Mutations in a nanobody against a bacterial peptide-methionine (R)-S-oxide reductase

Target sequence: MKIYRKPSDEVLVKMLDEISYRVTQCNAEEKPFSSIHNRNYNEGIYVDIVTKEPLFSSRCKLFTNCGWPSFSATISDDAVREFTHNICGFKFVEVRSKFGNSHLGHLFNDGPKEAGGMRYCINGAALKFVAKEDLVKEGYGEYLSFFH

Starting nanobody sequence: EVQLVESGGGLVEAGGSLRLSCVASGLTSSINPMAWFRQVPGQEREFVSHISRDGGYTYYADSVKGRFTISRDNAKNAMYLQMNELKPDDTAVYYCAATPEGLPGSIETSRYAFWGQGTQVTVSS

Here is the predicted structure of the unmutated complex.
Amino acid sequence: MKIYRKPSDEVLVKMLDEISYRVTQCNAEEKPFSSIHNRNYNEGIYVDIVTKEPLFSSRCKLFTNCGWPSFSATISDDAVREFTHNICGFKFVEVRSKFGNSHLGHLFNDGPKEAGGMRYCINGAALKFVAKEDLVKEGYGEYLSFFH
Amino acid sequence: EVQLVESGGGLVEAGGSLRLSCVASGLTSSINPMAWFRQVPGQEREFVSHISRDGGYTYYADSVKGRFTISRDNAKNAMYLQMNELKPDDTAVYYCAATPEGLPGSIETSRYAFWGQGTQVTVSS
């Protein structure tokens, strides 16, 4: 069982670029179509840019025209936390990372029915991609079996 | 509590221009992404354009790109759509819409919590 620890805010301010800090720490949203992850077709996993905890697998990547990197499922059942917001009767679901408590994005129920009907719409600024070829050396060897 | 009111629609000849306005009441327009959608009778609402809450990001449907310009004036709680080089295919009821606080603008109607009543734009040939 791996534990991921969140760095201090002082460290985060030095280590993250402005948009990644504002998204993960201040609940900002990146501009649509701005993330390099939108069109990333490579095999690998996506981890929290703050804690490096695993969040999503490329096997669940959705290639939609919504403007943000999207996934049909998390890498594990408990990888994220969901928070329901209700504003004037309109409900929506925010998604945060389990250990870093980073703001990631939102969850919608309009995903492909054959994949469970869900769509995680995630700010790419909150994610770091670890390619399949780098999984073992970066300490993510347990996820290599997803790609066989 | 949050109300959006469109104005500026009307009849115009092809090649002409119109400027639509949307005025928000309540305190959400200065902090909410906003959008324009349009609808022809018997069809679903079609995305036209959206703008971020500070106006720093704009996005357009391919069918209007280069002809329409979205803008906002948060001091007046207003959003605008400048429509140039109008075509008969632009004929529709135009709606302004806003997301709730915390949700970014989208091309998808289901993300918008607040809607205006619409203003008719008719482009004659």

The site combines strand residues of the reductase (I87, F90, F92, H106, F108, R119) with loop residues (E29, K31, P32, F33, W68, C88, D110). The starting nanobody covers most of it with CDR3, while CDR2 meets target K31, P32 and F33. Numbering is sequential along each chain and follows no antibody scheme.

All structures and binding effects described here are computed, not measured in a laboratory. Each mutant is built on and compared with the reference, the best design so far. Mutations always refer to the nanobody.

L103->A in CDR3 weakens predicted binding. The leucine lies against target F90, F92, H106 and F108, whereas the alanine mutant cannot be placed with confidence. A methyl group is probably too small to cover this aromatic surface.

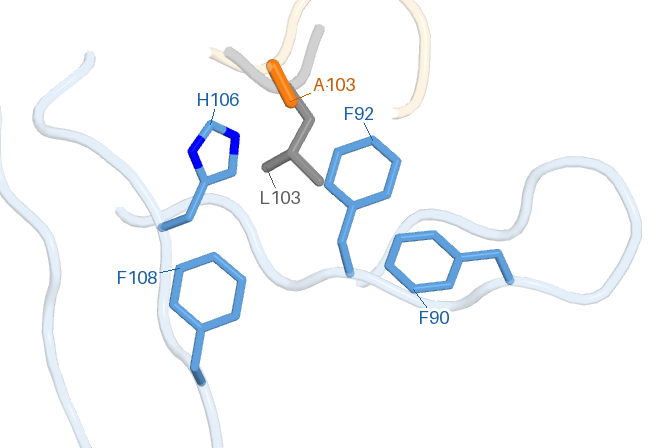
L103->A beside target F90, F92, H106 and F108, with the old side chain gray, the new one orange and target residues blue. These views use one predicted model apiece and draw its polar contacts as dashes; the text follows the consensus of the predictions, so the two can differ.

G102->Y is predicted to be deleterious. The backbone of this CDR3 glycine forms a hydrogen bond with target H106, and with tyrosine the complex has no reliable pose. A side chain may crowd this close approach or disfavor the backbone shape it requires.

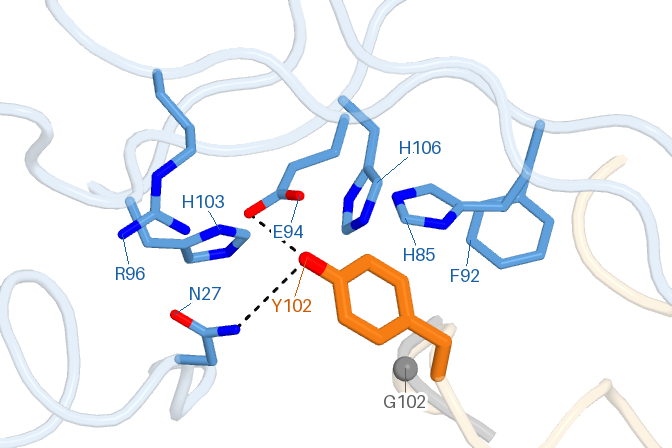
G102->Y with nearby target residues including F92, E94, H103 and H106.

With F114->R in CDR3, predicted affinity falls. The phenylalanine rests on target C88, and the arginine mutant's binding mode is uncertain. A flexible, charged side chain is plausibly a poor substitute at this nonpolar contact.

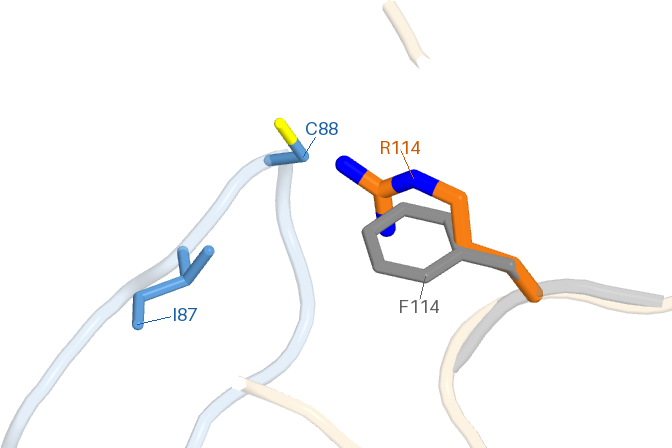
F114->R near target I87 and C88, with the mutant laid onto the reference pose.

Predicted binding is weaker for G102->S. Again the model finds no dependable pose, so the hydrogen bond to target H106 cannot be confirmed. Since a small side chain fails as well as a large one, the position seems to need the compactness or backbone freedom of glycine.

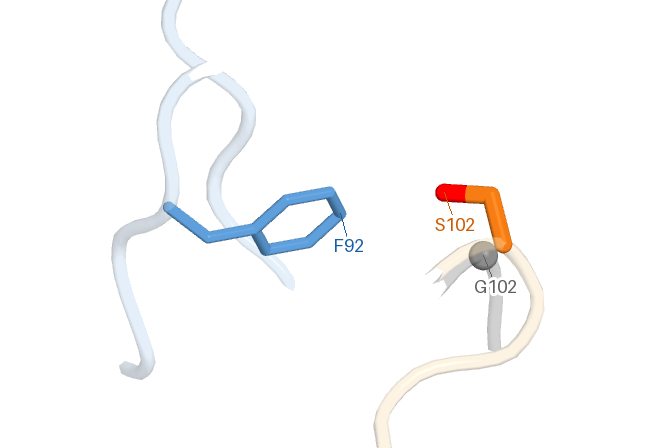
G102->S next to target F92.

R111->F in CDR3 is predicted to be beneficial. The arginine contacts target F108 and forms a salt bridge with target D110, but also sits near the like charge of target R119. Phenylalanine keeps the F108 contact and reaches target W68. Added aromatic packing and relief of repulsion apparently outweigh the lost salt bridge, though their shares cannot be separated. This mutant becomes the reference.

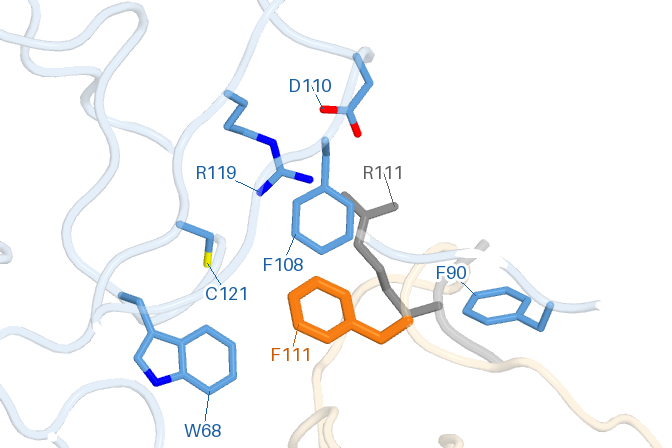
R111->F among target W68, F90, F108, D110, R119 and C121.

Predicted affinity rises sharply with S110->I, one position earlier in CDR3. The serine only grazes target F90, F108, D110 and R119, while isoleucine settles against F108 and D110. The branched nonpolar side chain probably fills space that serine leaves open, extending the packing around F108. Nanobody L103 loses its contact with target F90, which does not prevent the gain. The reference now carries R111->F + S110->I.

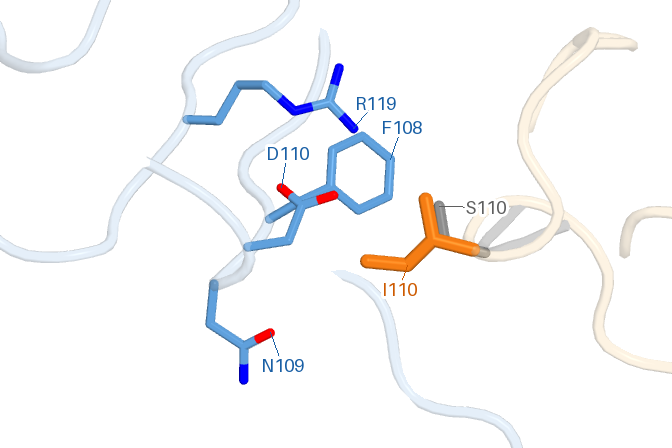
S110->I beside target F108, N109, D110 and R119.

S106->A is predicted to be neutral. Serine and alanine both lie against target W68 at this CDR3 position, suggesting that the hydroxyl contributes little. The reference keeps its serine.

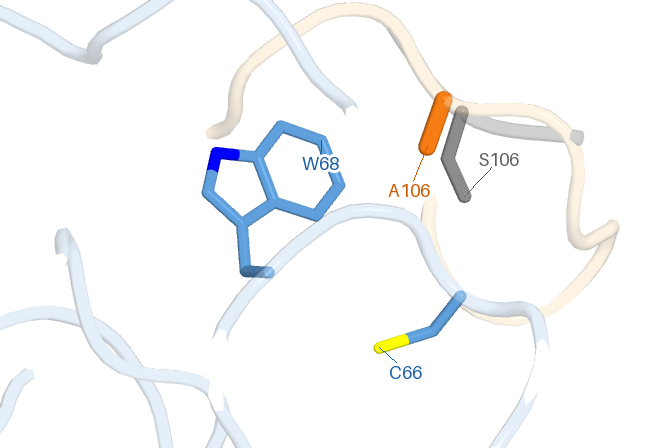
S106->A near target C66 and W68.

G105->M in CDR3 makes predicted binding much weaker. Both residues make only glancing contact with target P32 and W68, so the contacts do not explain the loss. One possibility is that the loop relies on glycine for its shape.

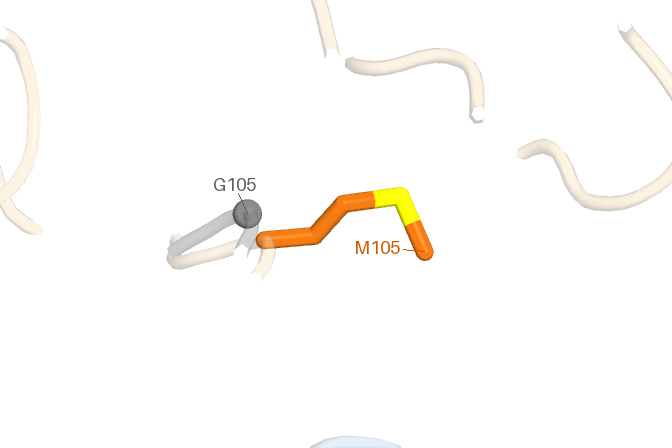
G105->M, with no target residue close enough to be drawn.

For L103->F, predicted affinity falls steeply. In the current reference the leucine contacts target F92 and H106, but the phenylalanine mutant yields no trustworthy pose. Together with the alanine result, this suggests a requirement for leucine's size and shape that hydrophobicity alone does not meet.

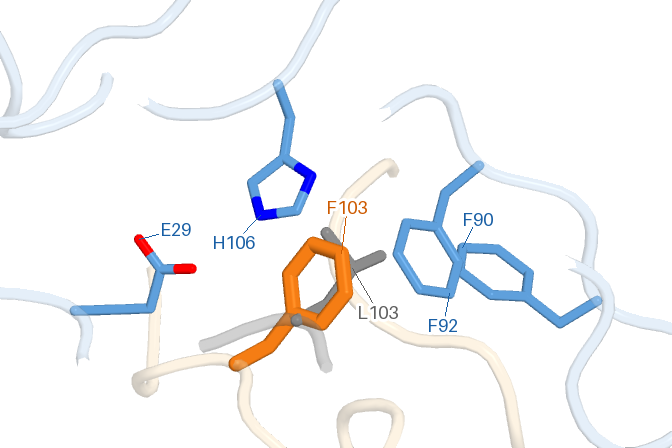
L103->F with target E29, F90, F92 and H106.

S30->Y in CDR1 leaves predicted binding about the same. The serine skims target I87 and C88, and tyrosine packs against both. Nanobody L103 also regains its contact with target F90. The added contacts bring no evident benefit, and the mutation is not carried forward.

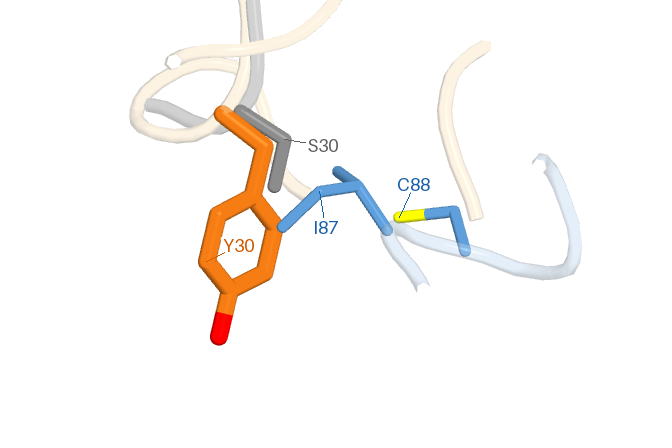
S30->Y beside target I87 and C88.

Predicted affinity is essentially unchanged by Y57->W in CDR2. Both side chains lie on target K31 and P32. The tyrosine ring seems to supply all the flat surface this loop can use, and it stays in the reference.

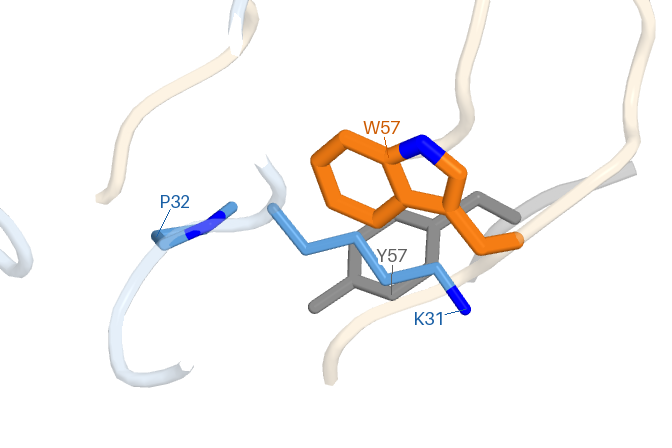
Y57->W against target K31 and P32.

F114->Y lowers predicted affinity. The phenylalanine's packing on target C88 gives way to a faint touch on target I87, although the contact between nanobody L103 and target F90 returns. Both arginine and tyrosine introduce polar groups here, so the position appears to prefer a wholly nonpolar side chain.

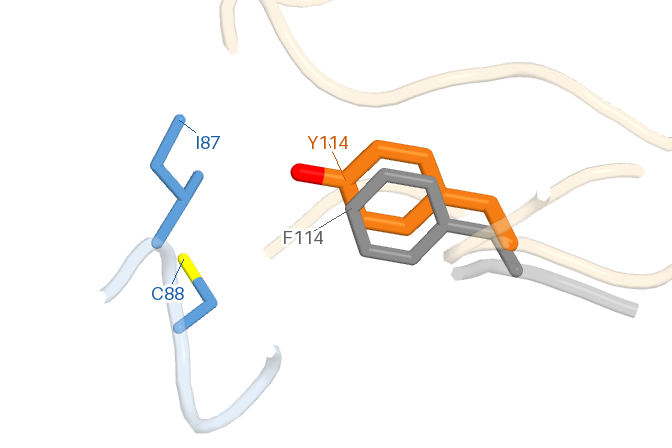
F114->Y near target I87 and C88.

The predicted effect of S30->L is neutral. Where serine brushes target I87 and C88, leucine makes no persistent contact, and nanobody L103 again reaches target F90. Three quite different residues thus perform alike at position 30, which suggests that it contributes little. The L103 contact with F90 appears in both neutral and deleterious mutants, making it a poor guide to outcome. The reference is unchanged.

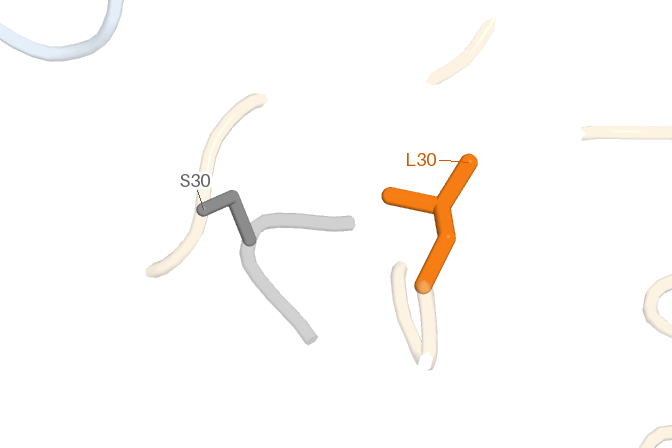
S30->L, with the reference nanobody laid onto the mutant's pose and no target residue close enough to be drawn.

P100->R in CDR3 is predicted to be strongly deleterious. The proline sits on target I87, F90 and F92, and the arginine mutant has no well-defined placement. The mutation puts a long, charged side chain at a hydrophobic patch and removes a ring that may stiffen the loop, and either could account for the loss.

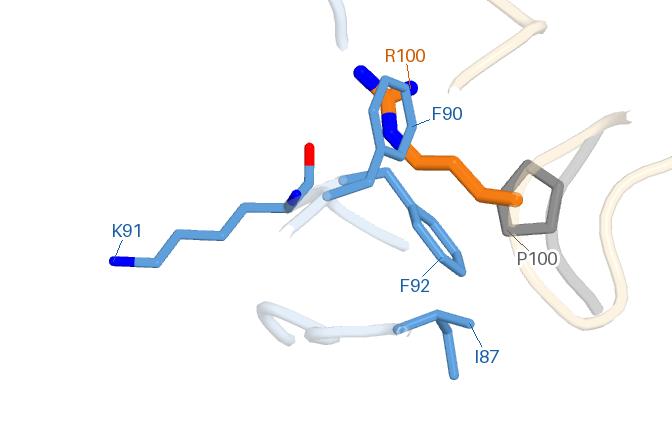
P100->R near target I87, F90, K91 and F92, with the mutant laid onto the reference pose.

With P33->A in CDR1, predicted binding is stronger. Neither residue holds a steady contact with the target, so the interface offers no direct explanation. Removing proline's backbone constraint might let the nanobody's loops settle more favorably. The mutation is kept.

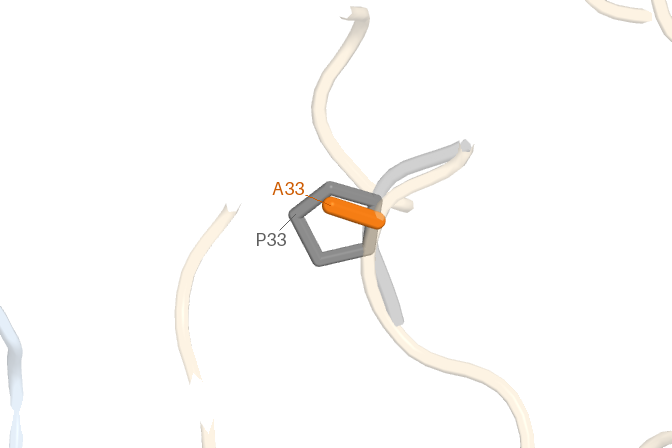
P33->A, with no target residue close enough to be drawn.

The best design overall is P33->A + S110->I + R111->F. Its predicted binding is much stronger than that of the starting nanobody, and its interface is modelled with confidence.

Final nanobody sequence: EVQLVESGGGLVEAGGSLRLSCVASGLTSSINAMAWFRQVPGQEREFVSHISRDGGYTYYADSVKGRFTISRDNAKNAMYLQMNELKPDDTAVYYCAATPEGLPGSIETIFYAFWGQGTQVTVSS

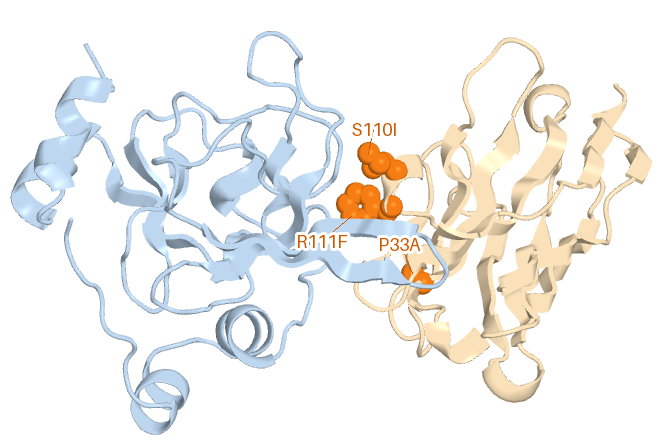
The whole final complex, with the target pale blue, the nanobody pale orange and the side chains that differ from the start as orange spheres.

For this target, the predictions favor a CDR3 that covers the aromatic surface with closely fitting nonpolar side chains. Nanobody P100 serves target I87, F90 and F92, leucine at 103 fits against target F92 and H106, and phenylalanine at 114 suits target C88. The largest predicted gain comes from isoleucine at 110, against target F108 and D110, and phenylalanine at 111 adds packing on target W68 and F108. Glycine is favored at 102, whose backbone bonds to target H106, and at 105. Alanine is preferred to proline at 33, apparently for an indirect reason.

Around this core, nanobody Y57 covers target K31 and P32, where tryptophan does equally well, and position 106 meets target W68 with either serine or alanine. Position 30 tolerates each residue tried. The final model also places nanobody L27 on target C88, Y59 and I107 on F33, P104 on E29 and W68, and A113 on F90, with a salt bridge from nanobody E108 to target R119, but the mutants do not test these contacts. The predictions argue against arginine at 100, 111 or 114, a hydroxyl on the ring at 114, shrinking or enlarging L103, and replacing either glycine.